Fitting a nanobody to a PemK/MazF family toxin

A protein surface that mixes acidic, basic and nonpolar groups poses an awkward chemical problem. A binder has to cover the greasy parts without stranding a charge away from water, and a side chain that suits one neighbour may repel the next. The target here, a type II toxin-antitoxin system PemK/MazF family toxin from a Deltaproteobacteria bacterium, presented such a surface.

The target sequence: MPVGVPRRWHVYVVDREPRVGTKPGKQRPCLAIQPVEFGEAGLRSTVVLPTTTRLVRGEAFPLRVRVPAGVCRLAKDSDILIDQILARDNDLFRKDLGILPEGLQQEVRSALTEFLDLA

The starting nanobody: EVQLQASGGGLVQAGGSLRLSCAASRSIDILRVMGWYRQAPGKQRELVASIYSNGVMDYPDSVKGRFAISRDNAENTVYLQMNSLKPEDTAVYYCNTRDRSQRAFWGQGTQVTVSS

Co-folded model of the target and the binder:
């Protein structure tokens, strides 16, 4: 089932790139940070932050927000990559893994604000 | 390094209550968030409750209204009060914390078994 218009604060399985010839796309969990209203009004892409299971030691704020295993059906501890803001075609969103808990939403807001100097 | 010790599990009849404790080796004032997760056999681990240093609390719908997380800074301990327990709540419960540098630490699990 297609996921429809991606919703902000949901983590989705997203193809990293469209298929090229017969080469399958590589998938990664990504956090949608774009308000759903833009997609509902016809915008066909959604801004996301990818995740990684390749964790770092030491200080990571504001570049990373740790998401423990068990949040949004993630099997392993993961980091949301704050500095890797990407737009992806809505057709690349495969599966909704669930909404990020409110506390983690606030952490992501704070990290983006700090990294991008928005406040 | 933070060491976490979970306790309070056991066997309880459906509809009963249990209180889990998670004692931290460091002051919980310096930790960003403490939380409880559970894992039933053959299932993925899932968040059950979390509490941030600023008081924000998160619960999934499956336990909201039945479970309550709280903390006692003087005892460096976080509690999970579990009421109206159902057989579906049977799992190993783990506590977890993240420090302000986003390092994550997991405690050992405590078994909760709810008989019908």

All structures and changes in binding were computed, not measured. A script chose the substitutions and applied them to the best design so far, called the template. Residues are numbered sequentially along each chain, not by an antibody scheme.

The first design changed serine 101 to leucine in CDR3, the nanobody's third binding loop, and predicted affinity decreased. A small hydroxyl gave way to a branched hydrocarbon, but neither this design nor the starting nanobody could be placed reliably on the toxin, so no contact explained the loss.

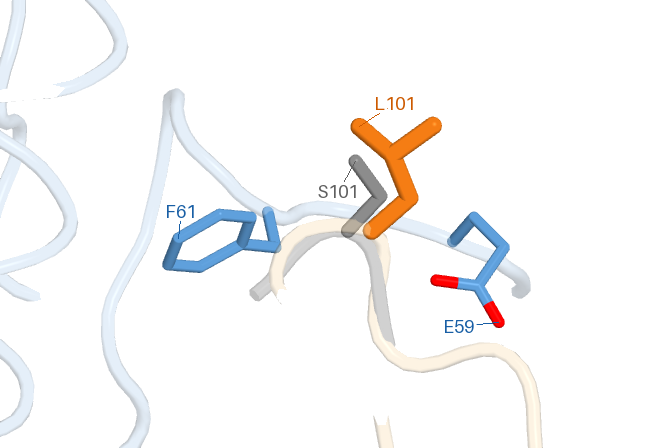
Serine 101 to leucine beside target Glu59 and Phe61, with the old binder laid onto the new pose and the old side chain gray, the new one orange and target residues blue. Here and below, any dashes link polar atoms that lie close in one sampled model; the description keeps to bonds found in a majority of the models.

Next door in CDR3, changing arginine 100 to tyrosine had a negative predicted effect. Trading a flexible cation for an aromatic ring left the binding position unresolved.

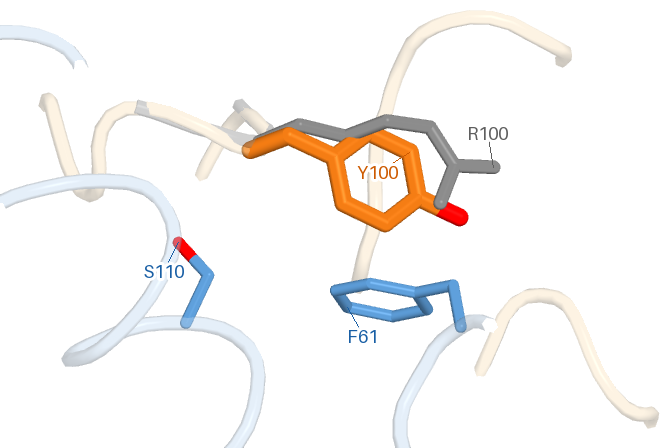
Arginine 100 to tyrosine with target Phe61 and Ser110, the old binder laid onto the new pose.

A design combining arginine 32 to isoleucine in CDR1 with arginine 98 to methionine in CDR3 was predicted to bind more weakly. Both substitutions replaced charge with nonpolar surface. No dependable interface emerged, and their effects could not be separated.

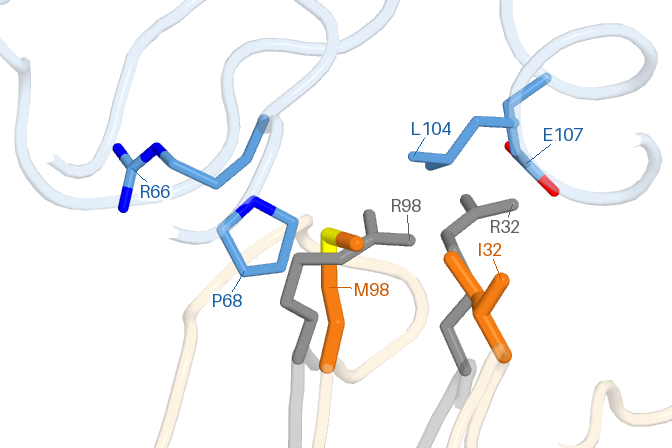
Arginine 32 to isoleucine and arginine 98 to methionine, with target Arg66, Pro68, Leu104 and Glu107.

Changing arginine 98 to lysine lowered predicted affinity. The positive charge survived, on an amine instead of a broad guanidinium group, but the complex was too uncertain to suggest a cause.

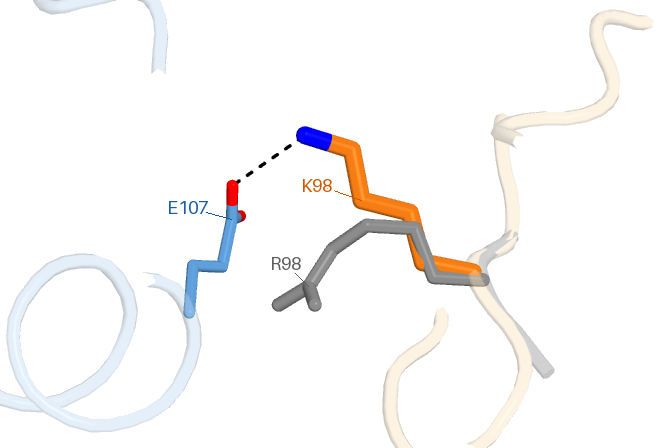
Arginine 98 to lysine with target Glu107, the old binder laid onto the new pose.

Arginine 32 to asparagine together with arginine 98 to asparagine made the nanobody less likely to bind, by the model. Short, neutral amides in these loops produced no settled placement either.

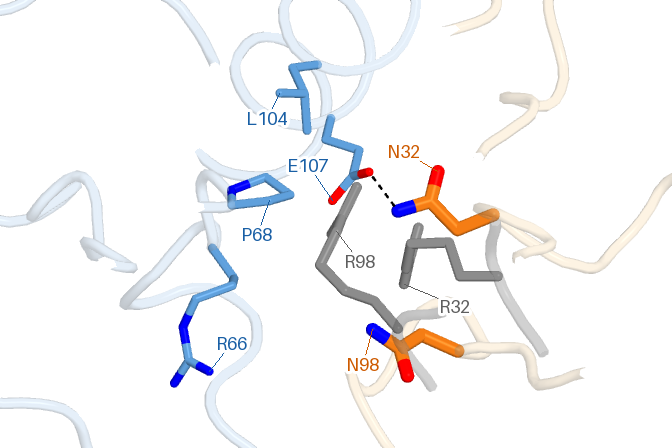
Arginines 32 and 98 to asparagine, with target Arg66, Pro68, Leu104 and Glu107.

On its own, arginine 98 to methionine had a negative predicted effect. A long, uncharged side chain there was therefore unhelpful even with the binder's Arg32 intact, though the geometry stayed unclear.

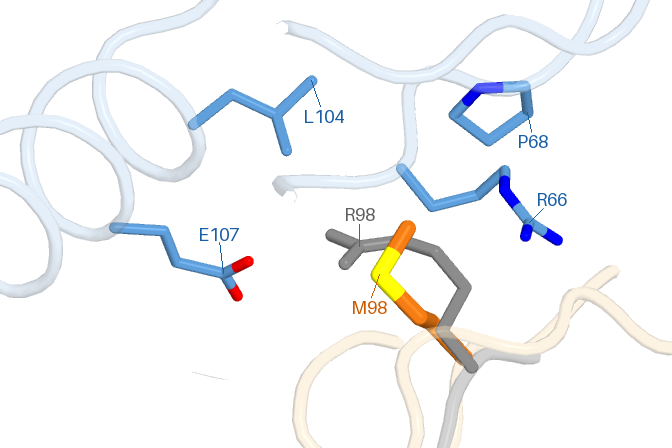
Arginine 98 to methionine, with target Arg66, Pro68, Leu104 and Glu107.

When arginine 98 to lysine was paired with arginine 100 to lysine, predicted affinity fell. CDR3 kept its charge while losing hydrogen-bond donors, and there were still no trustworthy contacts to interpret.

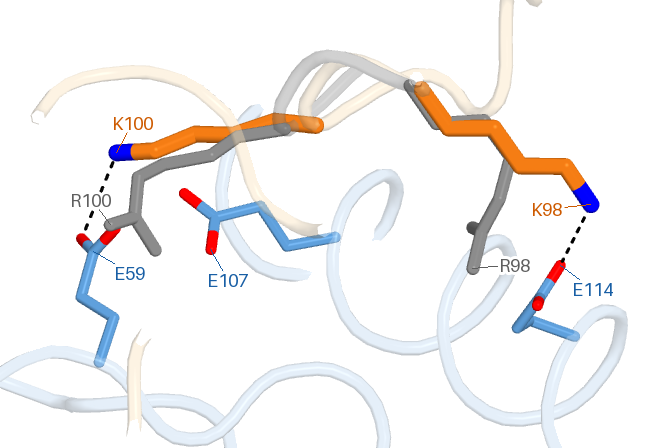
Arginines 98 and 100 to lysine with target Glu59, Glu107 and Glu114, the old binder laid onto the new pose.

The design changing serine 101 to threonine was predicted to bind more weakly. It kept the hydroxyl and added a methyl group, without settling on the toxin.

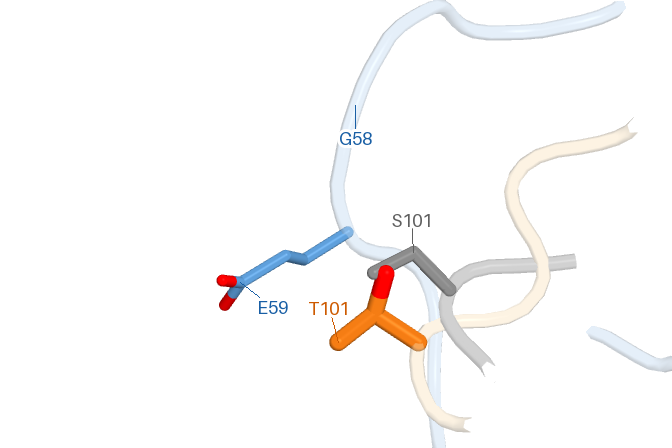
Serine 101 to threonine, with target Gly58 and Glu59.

Tyrosine 52 to arginine in CDR2, combined with arginine 103 to lysine in CDR3, decreased predicted affinity. The pair removed a ring and added positive charge, but gave no reliable structure to explain the result. The starting nanobody remained the template.

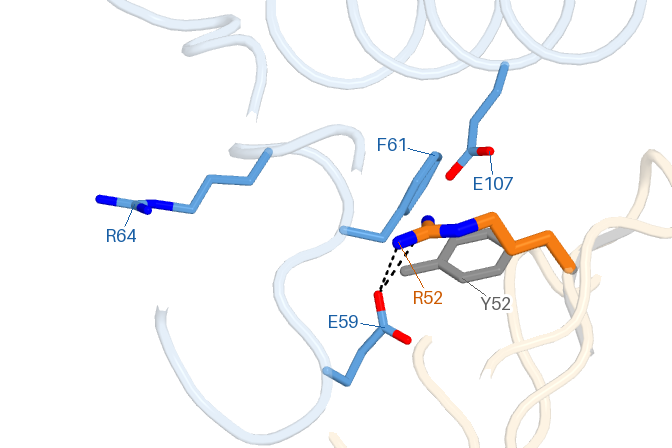
Tyrosine 52 to arginine with target Glu59, Phe61, Arg64 and Glu107, the old binder laid onto the new pose.

Arginine 32 to isoleucine, combined with alanine 104 to leucine in CDR3, increased predicted affinity. A credible interface now appeared. The binder's Leu104 rested against target Arg66, Pro68 and Asp77, while its Ile32 only grazed target Glu107. Leucine reaches farther than alanine and plausibly covered the proline ring and the nonpolar stems of its charged neighbours, although this comparison could not divide the credit. Both substitutions entered the template.

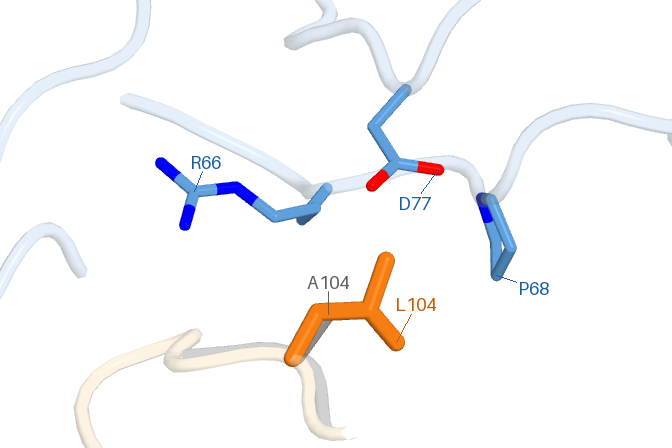
Alanine 104 to leucine, with target Arg66, Pro68 and Asp77.

With arginine 103 to asparagine added, the nanobody was predicted to bind much more tightly. Old and new residues alike just brushed target Arg66, so direct contacts did not account for the gain. Removing a positive charge near that arginine may have eased repulsion. Asn103 was carried forward.

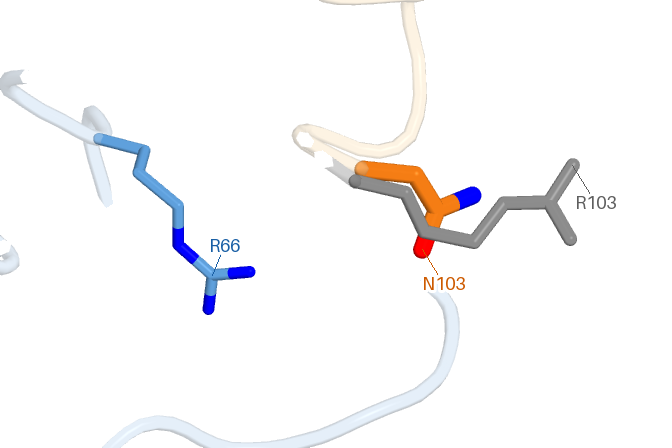
Arginine 103 to asparagine, with target Arg66.

Returning isoleucine 32 to arginine had a strongly negative predicted effect. Like isoleucine, arginine made only glancing contact with target Glu107, forming no salt bridge despite the opposite charges. Elsewhere, binder Gln102 lost its packing against target Ala60, and binder Trp106 lost its hydrogen bond to target Asp77. The reversal showed that Ile32 mattered in this template, perhaps because a long cation there disturbed how neighbouring parts of the binder sat.

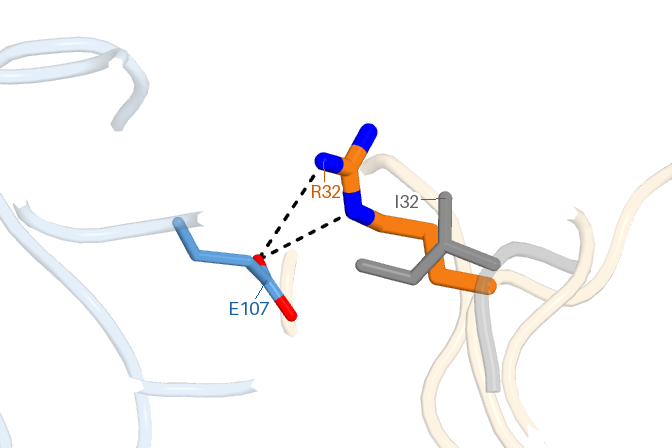
Isoleucine 32 to arginine, with target Glu107.

Changing tyrosine 52 to phenylalanine and aspartate 58 to asparagine, both in CDR2, made binding far less likely, by the model. In the template, Tyr52 lay against target Gly103 and Glu107 and hydrogen-bonded to Glu107 and the backbone of target Leu104. Binder Asp58 sat against target Pro101 and Glu102, hydrogen-bonding to the backbone of Glu102 and Gly103 despite the like charge on Glu102.

The altered design had no dependable placement. Phenylalanine lacks tyrosine's hydroxyl, and asparagine lacks the negative charge that suits exposed backbone amides at the start of a helix. Either loss, or both, could have been responsible.

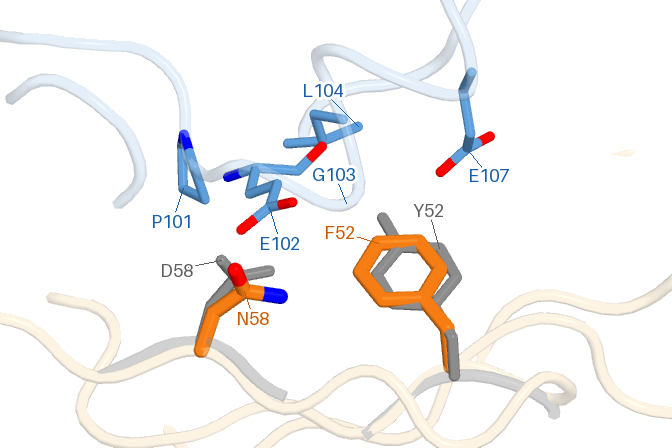
Tyrosine 52 to phenylalanine and aspartate 58 to asparagine, laid onto the earlier pose, with target Pro101, Glu102, Gly103, Leu104 and Glu107.

Predicted affinity decreased on changing isoleucine 32 to valine. One carbon smaller, valine did not maintain even the light touch on target Glu107. Binder Gln102 gained a hydrogen bond to the backbone of target Arg64 but left target Ala60, as it had with arginine at position 32. Isoleucine's size and shape may thus have helped position CDR3.

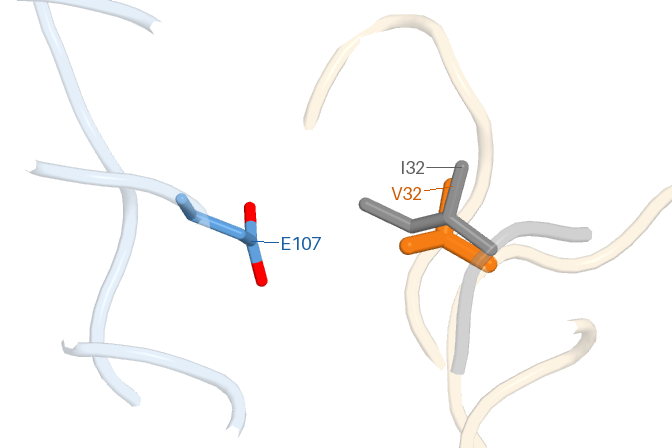
Isoleucine 32 to valine, with target Glu107.

The design changing arginine 100 to phenylalanine was predicted to bind far more weakly. The arginine had only skimmed target Phe61, yet with the ring in its place the nanobody lost its well-defined position. So faint a contact did not explain so large a loss.

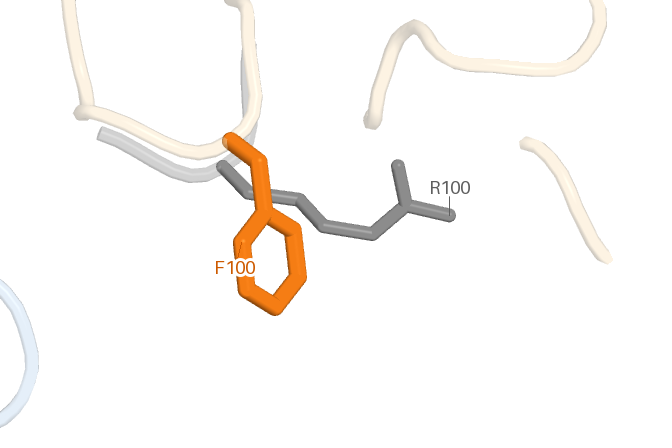
Arginine 100 to phenylalanine, laid onto the earlier pose, with no target residue close enough to draw.

Arginine 98 to lysine, applied to the current template, greatly increased predicted affinity. Both residues lay against target Arg66, hydrogen-bonded to its backbone and formed a salt bridge with target Glu107. The differences appeared elsewhere. Binder Asn54 gained a hydrogen bond to target Gln106, binder Val56 settled against target Glu102, and the backbones of binder Ser101 and target Ala60 became hydrogen-bonded, while binder Gln102 stopped packing against target Arg66.

The slimmer lysine may have kept the charge pairing while letting the loops seat better. Its negative predicted effect in the starting nanobody suggested that this benefit depended on the substitutions adopted since. Lys98 joined the template.

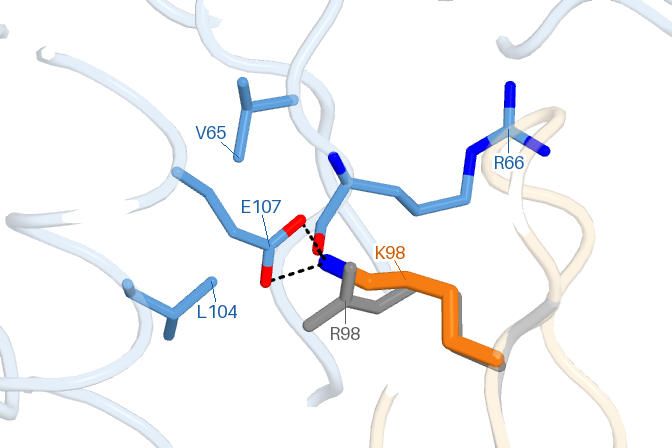
Arginine 98 to lysine, with target Val65, Arg66, Leu104 and Glu107.

Serine 101 to threonine, applied to this template, left predicted affinity essentially unchanged. Threonine kept the packing against target Glu59 and the backbone hydrogen bond with target Ala60, but lost serine's hydrogen bond to Glu59. That bond may have contributed little, or the extra methyl may have compensated. Ser101 stayed.

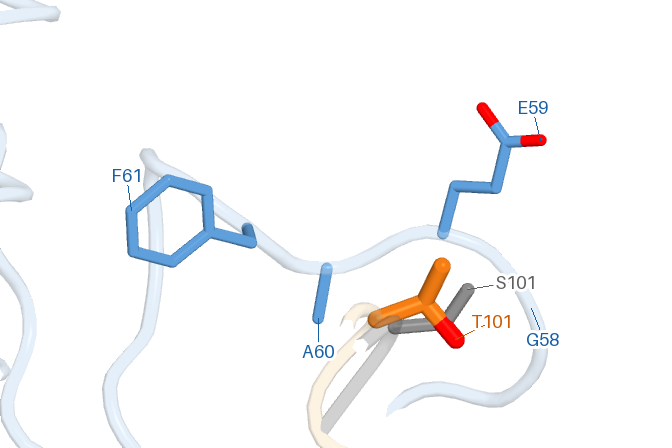
Serine 101 to threonine, with target Gly58, Glu59, Ala60 and Phe61.

The best design overall carried arginine 32 to isoleucine, arginine 98 to lysine, arginine 103 to asparagine and alanine 104 to leucine. It was predicted to bind much more tightly than the starting nanobody, through a confidently modelled interface.

Its sequence: EVQLQASGGGLVQAGGSLRLSCAASRSIDILIVMGWYRQAPGKQRELVASIYSNGVMDYPDSVKGRFAISRDNAENTVYLQMNSLKPEDTAVYYCNTKDRSQNLFWGQGTQVTVSS

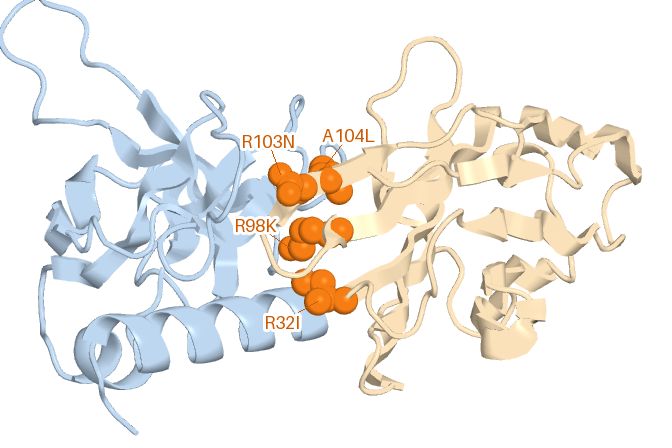
The whole final complex, with the target pale blue, the binder pale orange and the side chains that differ from the start as orange spheres.

Taken together, the predictions favored a binder that met target Glu107 with polar partners and covered target Pro68 with nonpolar ones. Binder Lys98 supplied the opposite charge for Glu107, with Tyr52 and Gln102 adding hydrogen bonds. Binder Leu104 covered Pro68 alongside the framework aromatics Tyr37 and Trp106, although none of these was varied alone. Binder Asp58 met the backbone at the start of the target helix, and either serine or threonine at binder position 101 suited the target loop at Glu59 and Ala60.

At the binder's more lightly engaged positions, the predictions preferred isoleucine at 32, neutral asparagine at 103 and the original arginine at 100. They argued against arginine or valine at 32, an aromatic ring at 100, and removing the Tyr52 hydroxyl and Asp58 charge together. At 98 they favored lysine over arginine, but only once the surrounding interface was in place.